Q: How does this 79-residue minibinder sit on its target, a bacterial single-stranded DNA-binding protein?

Target: MRGVNKVILVGSLGANPQSKNFPNGGSYAQFSIATSERWQDQRSGEWRENTEWHRIVAYGRLGEIALQYLTKGAKVYIEGSLHTRKWTDEKRIERYVTEVKVIQMQRLDTQPIANPV

Starting design: GPPPPSPAALRRRRAYAADPELRALRAEAVRLFLERMENASPERILRLALMLVRAIQAMQDGSPRVRPMLERFIREARQ

Predicted starting complex, target first:
């Protein structure tokens, strides 16, 4: 491998993960993670917040685990890599979306029914 | 893929799930981490997250090092 492509996110799920289908009939999990920064505006004294949403895709067993055990509001650690895919919209304009492909994930908050993995 | 856990590791996993002191350490570690997410620098959050993830994974793997890893995390998170 030449170069480093690594993403680390610690944040919260915005909604339950969704199952998505490949054209060939396989499936994967998709969900979004919010990360937020808070600071106090030195001029006004008001607290400000910026929330960034990250699109996450999990394949294979990681996708199965995500669909089974992750829910809205879960706090998770995500380690993965950036992948950009191209698609063409109905106006024939090429669009690009960047997603984080999960290599490792770990739920950090505890739910009453523990994740067995 | 990774090799299957040894019989000793499987015994430790079961013992960890039933150990109330270890469960309390994990709960305290998680509580401290979530508190630090609200107020620590990104660099500190990252360091603490990596320590916590390693401890949780060690617990899942039945590693004998789980307790010292959780205790180290708690000490670090309290500084």
């Amino acid at each position: 491998m030449r170069g480093v492509n690594k993403v680390i996110l610690v944040g919260s799920l915005g909604a339950n993960p969704q199952s998505k289908n490949f054209p060939n009939g396989g499936s994967y999990a998709q969900f979004s993670i919010a990360t937020s920064e808070r600071w106090q505006d030195q001029r006004s004294g008001e607290w400000r917040e910026n929330t960034e949403w990250h699109r996450i895709v999990a394949y294979g067993r990681l996708g199965e685990i995500a669909l089974q055990y992750l829910t809205k509001g879960a706090k998770v650690y995500i380690e993965g890599s950036l992948h950009t895919r191209k698609w063409t919209d109905e106006k024939r304009i090429e669009r690009y979306v960047t997603e984080v492909k999960v290599i490792q994930m770990q739920r950090l908050d505890t739910q009453p029914i523990a994740n067995p993995v | 893929g990774p090799p299957p856990p040894s019989p000793a590791a499987l015994r430790r996993r079961r013992a960890y799930a039933a150990d109330p002191e270890l469960r309390a350490l994990r709960a305290e570690a998680v509580r401290l981490f979530l508190e630090r997410m609200e107020n620590a620098s990104p660099e500190r959050i990252l360091r603490l997250a990596l320590m916590l993830v390693r401890a949780i994974q060690a617990m899942q793997d039945g590693s004998p090092r789980v307790r010292p890893m959780l205790e180290r995390f708690i000490r670090e998170a309290r500084q």

A: It uses its second and third helices. On helix 2, Val30, Phe33, Leu34 and Met37 together cover target Val10, Gly11, Lys75, Leu108 and Asp109. On helix 3, Ala49, Leu50, Leu52, Val53 and Ile56 lie across target Val10, Tyr77, Gln106 and Leu108, while Gln57 and Gln60 hydrogen-bond to target Gln104 and Gln106, respectively. All structures and effects on binding here are computed, not measured.

Q: Take that as the reference, meaning the best design so far. What do the binder mutations Val30 to Ile and Gln57 to Arg do to the interaction?

A: They are predicted to tighten it, and this variant becomes the reference. The larger Ile30 keeps target Asp109 and also reaches Thr110. Arg57 trades the hydrogen bond to target Gln104 for bonds to Gln106 and the Met105 backbone. Extra reach may help at either position.

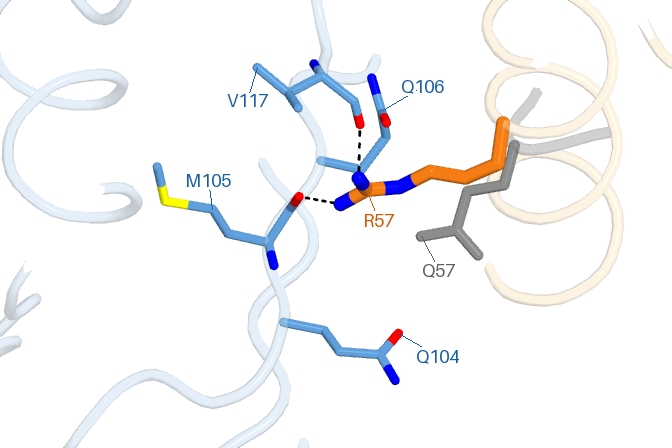
Gln57 to Arg, with the old side chain gray, the new one orange, and target Gln104, Met105 and Gln106 blue. Each close-up shows one of several predicted models, with close polar atoms joined by dashes; the text counts only contacts that most of the models share.

Q: Does Leu34 to Phe hurt binding?

A: No, predicted binding is essentially unchanged, so the reference stays. The ring keeps target Lys75 and exchanges Asp109 for Val10 and Leu108, but binder Phe33 loses target Leu108. The packing seems merely redistributed.

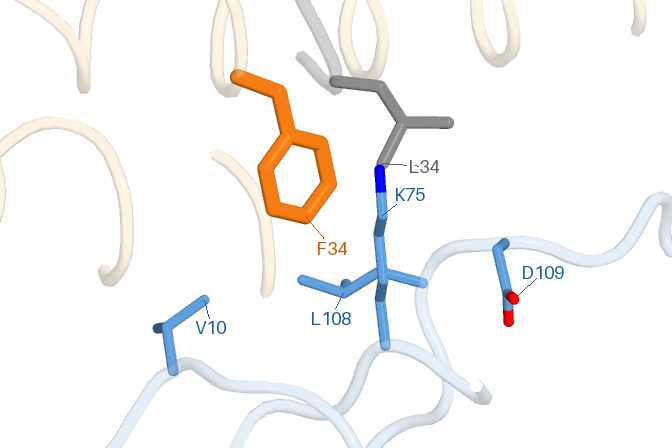
Leu34 to Phe beside target Val10, Lys75, Leu108 and Asp109.

Q: Do Met37 to Gln and Gln60 to Asn make this a weaker binder?

A: Yes, it is modelled as weaker. Met37 rests on target Val10, Gly11 and Lys75, whereas Gln37 finds no lasting partner, plausibly because an amide suits that nonpolar patch poorly. Position 60 stays peripheral, and binder Arg57 loses its bond to target Met105, so either mutation could contribute.

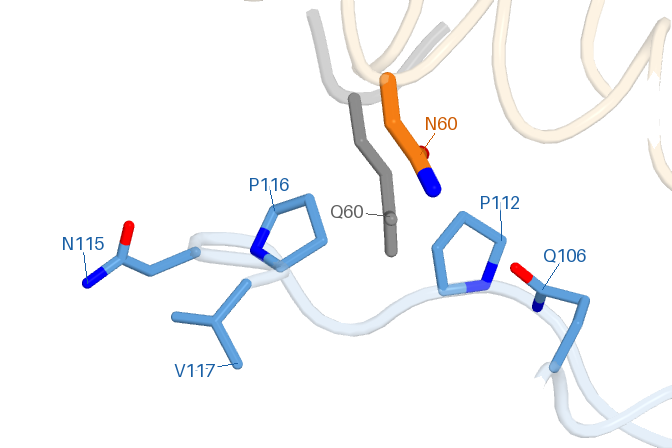
Gln60 to Asn near target Gln106 and Pro116.

Q: Do Arg57 to Lys and Gln60 to His make the binder stick better?

A: No, predicted binding stays roughly level, and neither is kept. Lys57 gives up arginine's bonds to target Met105 and Gln106, and His60 loses a faint contact with that Gln106. The contacts don't explain why this costs so little.

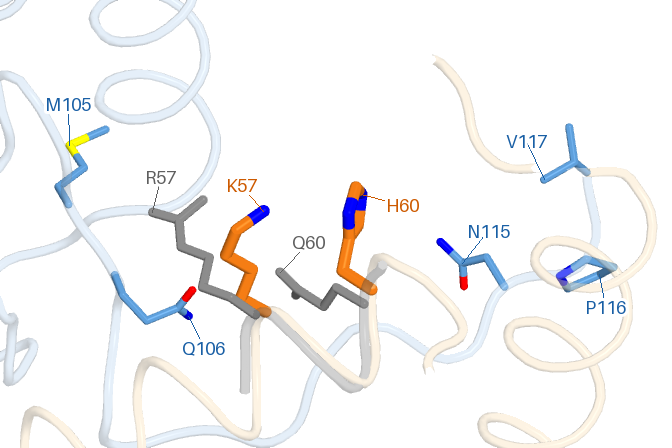
Arg57 to Lys and Gln60 to His near target Met105 and Gln106.

Q: What does Arg26 to Asn do to the interaction?

A: It tightens the modelled interaction and joins the reference. Arg26, on helix 2, has no settled target contact, while the shorter Asn26 nestles against target Gln111. Binder Ile56 also gains target Pro112. A compact amide may let this loop lie closer.

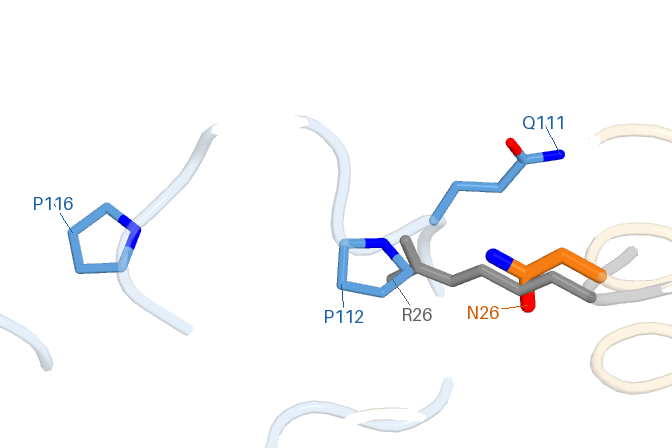
Arg26 to Asn with target Gln111 and Pro112.

Q: Does combining Arg23 to Met, Ala27 to Pro, Leu34 to Ala and Gln60 to Arg hurt binding?

A: Yes, it is predicted to hurt. Position 23 loses its backbone hydrogen bond to target Gln111, and Ala34 keeps target Lys75 but not Asp109. Position 60 switches its bond from target Pro116 to Gln106, while binder Arg57 shifts to target Gln104. Proline may also strain helix 2, though no single cause is isolated.

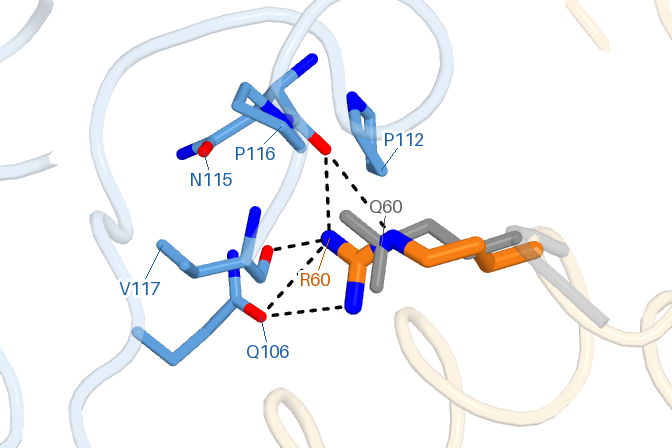
Gln60 to Arg among target Gln106, Pro116 and Val117.

Q: Does Phe33 to Thr make the binder weaker?

A: Yes, computed binding is weaker. Phe33 leans on target Leu108, which threonine hardly reaches, and binder Met37 comes away from target Val10, Gly11 and Lys75. The large ring probably supports the neighbouring packing as well as its own.

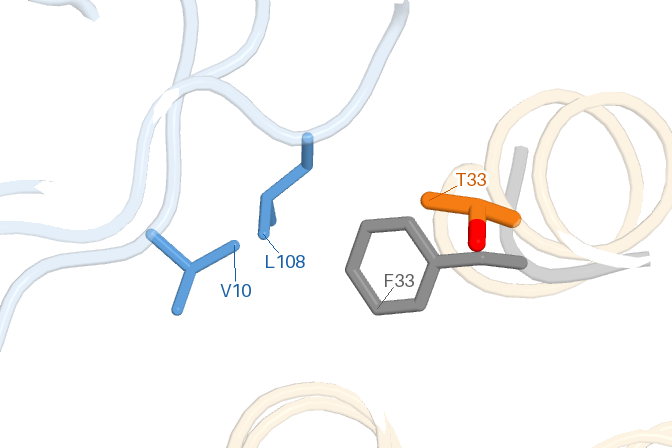
Phe33 to Thr beside target Val10 and Leu108.

Q: Does a variant with Asn26 to Arg, Ile30 to Leu, Met37 to Leu and Glu38 to Asp stick better?

A: No, predicted binding is far worse. Arg26 only grazes target Gln111, Leu30 leaves the target loop from Asp109 to Gln111, and Leu37 retains just a trace of contact with target Val10. Position 38 stays off the interface. Both leucines preserve hydrophobicity, so shape may matter too.

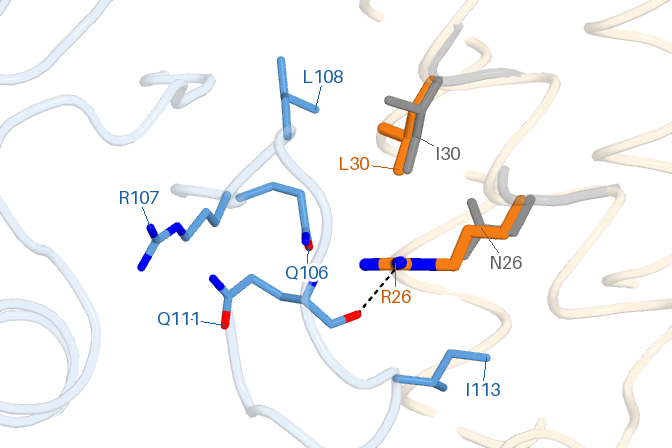
Ile30 to Leu and Asn26 to Arg near target Leu108 and Gln111, with the old binder laid onto the new pose.

Q: What happens to the interaction with Arg23 to Ala and Leu46 to Ala?

A: It loosens greatly in the prediction. Ala23 lacks the backbone bond to target Gln111, and Ala46 drops light contacts with target Ile8 and Tyr77. Binder Asn26 and Ala49 also lose target Gln111 and Val10, respectively. The longer side chains may help seat both helices.

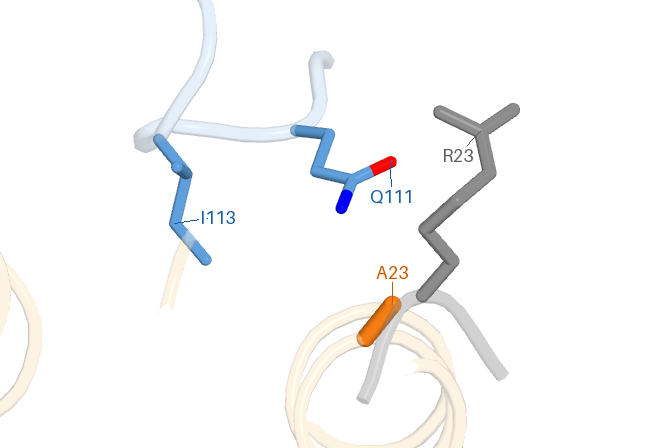
Arg23 to Ala with target Gln111 and Ile113.

Q: Do Ala27 to Lys, Met37 to Glu, Ile56 to Met and Arg57 to Ile harm binding?

A: Yes, modelled binding suffers badly. Glu37 forms a salt bridge with target Lys75 but abandons Val10 and Gly11, and Ile57 cannot make arginine's side-chain hydrogen bonds. Met56 adds target Leu108, while position 27 remains marginal. The gains apparently fail to cover the losses.

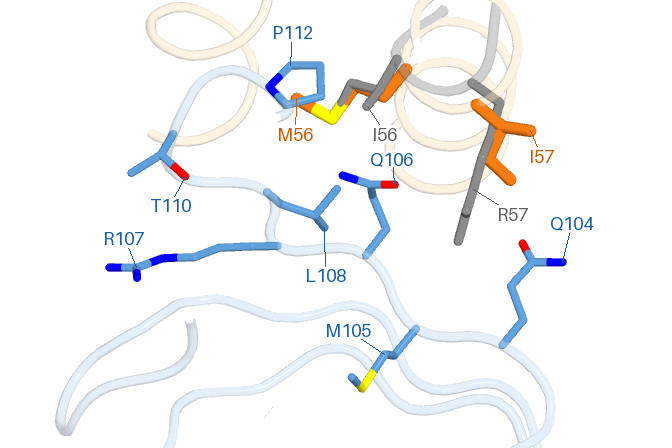
Ile56 to Met and Arg57 to Ile near target Met105, Gln106 and Leu108.

Q: Is the binder weaker with Leu46 to Trp, Leu50 to Lys, Arg57 to Leu and Gln60 to Tyr?

A: Yes, it is expected to be much weaker. Trp46 sits more fully on target Ile8 and Tyr77, and Tyr60 engages target Pro112, Ile113 and Pro116. However, Lys50 loses leucine's contact with target Tyr77, and Leu57 forfeits the bonds to target Met105 and Gln106. Putting a charge at a nonpolar packing position may be part of the cost.

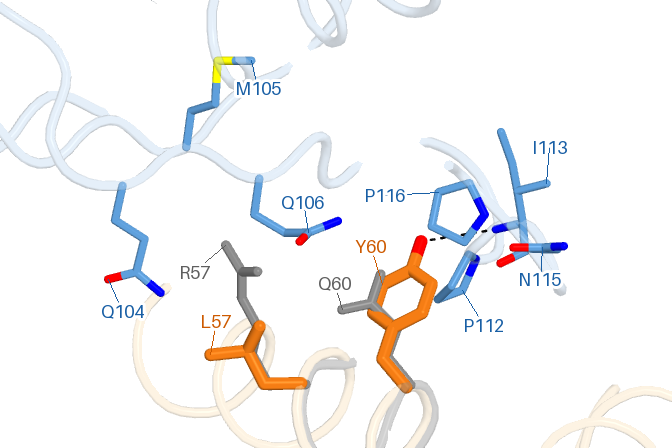
Gln60 to Tyr and Arg57 to Leu with target Gln106, Pro112, Ile113 and Pro116.

Q: Do Arg13 to Leu, Ala27 to Thr, Ile30 to Leu and Ile56 to Val improve its grip?

A: No, predicted binding falls sharply. Leu13, on helix 1, picks up target Ile113, and Thr27 hydrogen-bonds to target Gln111. Val56 keeps isoleucine's partners, while Leu30 loses target Asp109. These modest shifts don't account for so large a drop.

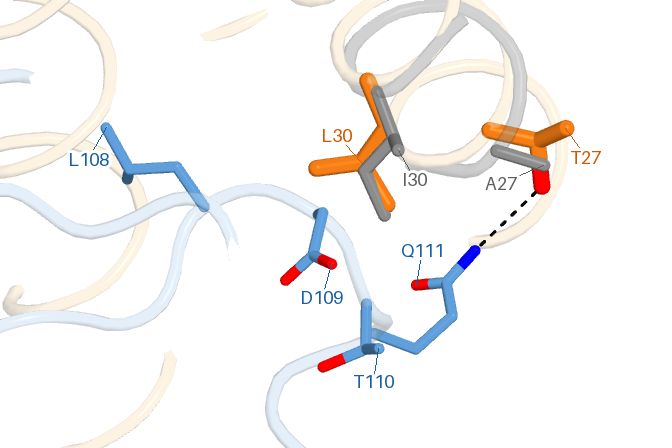
Ile30 to Leu and Ala27 to Thr beside target Asp109, Thr110 and Gln111.

Q: What do Arg23 to Phe, Asn26 to Leu, Leu50 to Met and Arg57 to Tyr do to the interaction?

A: They are predicted to loosen it severely. The original residues engage target Gln111, Tyr77, Met105 and Gln106, but this variant cannot be placed reliably on the target, so its contacts offer no explanation.

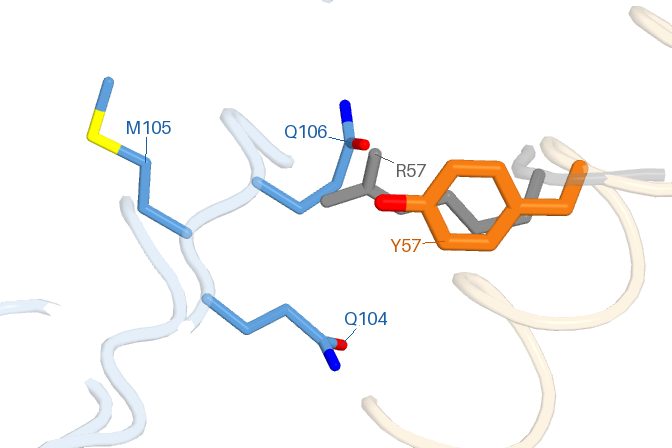
Arg57 to Tyr near target Gln104, Met105 and Gln106, with the variant laid onto the reference's pose.

Q: Do Ala18 to Arg, Arg36 to Val, Glu38 to Asp and Ile56 to Lys hurt binding?

A: No, they help in the prediction, and all four enter the reference. Lys56 keeps target Gln106, exchanges Pro112 for Leu108 and hydrogen-bonds to the Thr110 backbone. Lysine plausibly fits because its carbon chain can pack while its amine reaches a carbonyl. Binder Asn26 gains bonds to target Thr110 and Gln111. Arg18 only brushes target Asn115, and positions 36 and 38 stay off the interface, though indirect contributions remain possible.

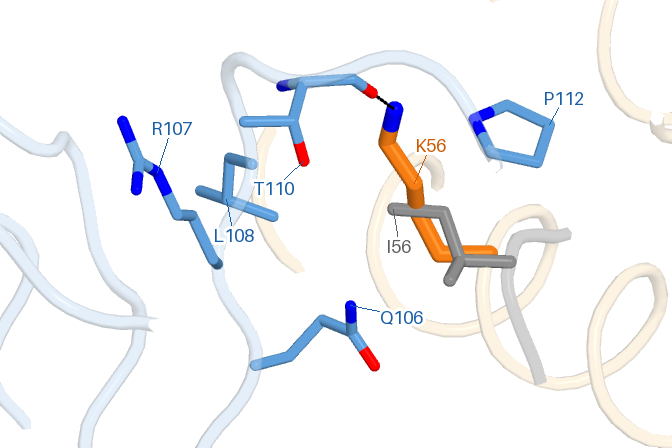
Ile56 to Lys among target Gln106, Leu108, Thr110 and Pro112.

Q: Do Phe33 to Leu, Ile45 to Phe, Leu52 to Ala and Lys56 to Ser weaken the binder?

A: Yes, computed binding is far weaker. Leu33 loses target Val10, Ala52 scarcely reaches target Leu108, and Ser56 bonds to target Gln106 but releases Leu108 and Thr110. Phe45 stays on target Val10, which binder Met37 and Ala49 both leave. Shrinking three side chains probably hollows out the interface.

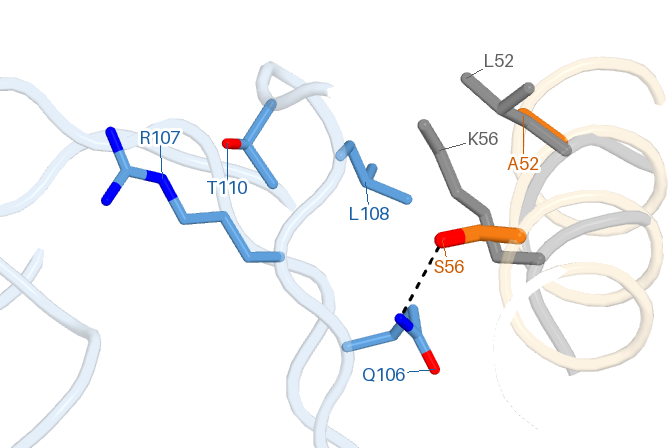
Lys56 to Ser and Leu52 to Ala near target Gln106, Leu108 and Thr110.

Q: Does Leu52 to Met make it stick better?

A: No, predicted binding is about the same, and the reference keeps leucine. Both side chains rest against target Leu108, suggesting that a similarly sized hydrophobic residue serves equally well.

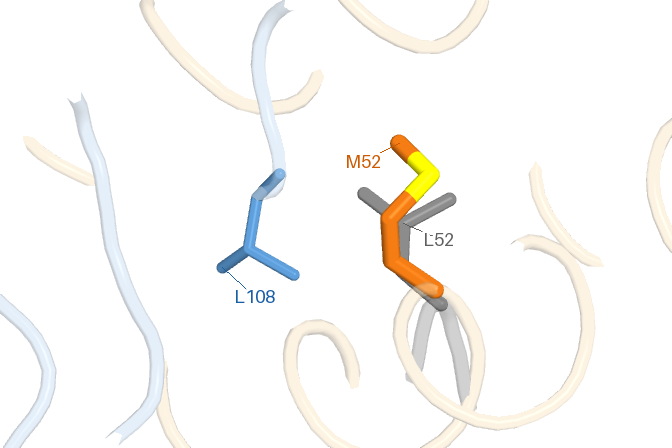
Leu52 to Met beside target Leu108.

Q: What do Val53 to Tyr and Arg57 to Asn do to the interaction?

A: They loosen the modelled interaction. Tyr53 keeps valine's contacts with target Tyr77 and Gln106 and adds a hydrogen bond to Gln104. Asn57 still bonds to target Gln106 but not to the Met105 backbone. Either bulk at 53 or shorter reach at 57 could be responsible.

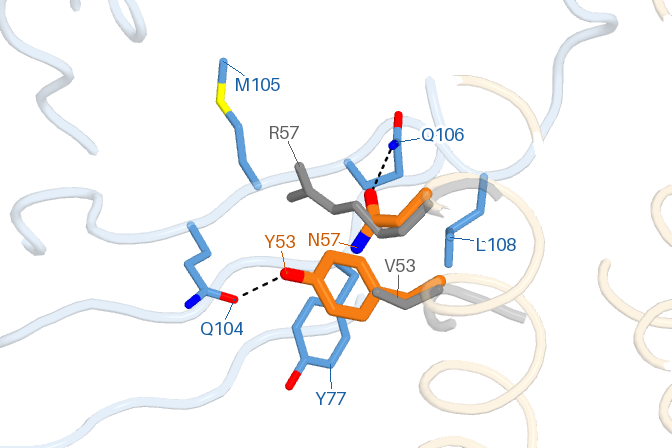
Val53 to Tyr and Arg57 to Asn with target Tyr77, Gln104, Met105 and Gln106.

Q: Which design comes out best overall?

A: The one carrying Ala18 to Arg, Arg26 to Asn, Val30 to Ile, Arg36 to Val, Glu38 to Asp, Ile56 to Lys and Gln57 to Arg. It is predicted to bind far better than the start, with a confidently modelled interface.

Final design: GPPPPSPAALRRRRAYARDPELRALNAEAIRLFLEVMDNASPERILRLALMLVRAKRAMQDGSPRVRPMLERFIREARQ

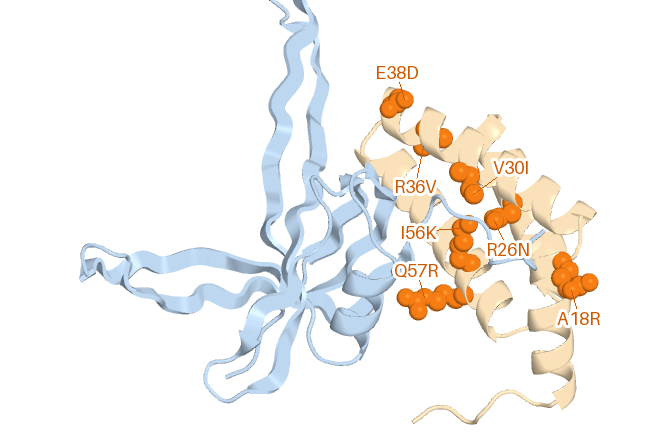
The final complex, with the target pale blue, the binder pale orange and side chains that differ from the start as orange spheres.

Q: What does this target want from a binder?

A: The predictions favor hydrophobic cover over target Val10, Tyr77 and Leu108. On the binder, that means a large ring at 33, methionine at 37, leucine or phenylalanine at 34, and leucine or methionine at 52, alongside Ile45, Ala49, Leu50 and Val53.

Along target Met105 to Gln111, they favor Ile30 for packing and Arg23, Asn26, Lys56 and Arg57 for hydrogen bonds, often involving backbone atoms. Lysine at 57 is tolerated alongside His60, so a long, positive side chain may matter more there than any particular bond.

They disfavor variants that shrink binder Phe33, replace Met37 or Arg23, put leucine at 30 or remove the charge at 57. Most of that evidence comes from combined mutations, so individual blame is uncertain, but new contacts elsewhere repeatedly fail to make up for disturbing these positions.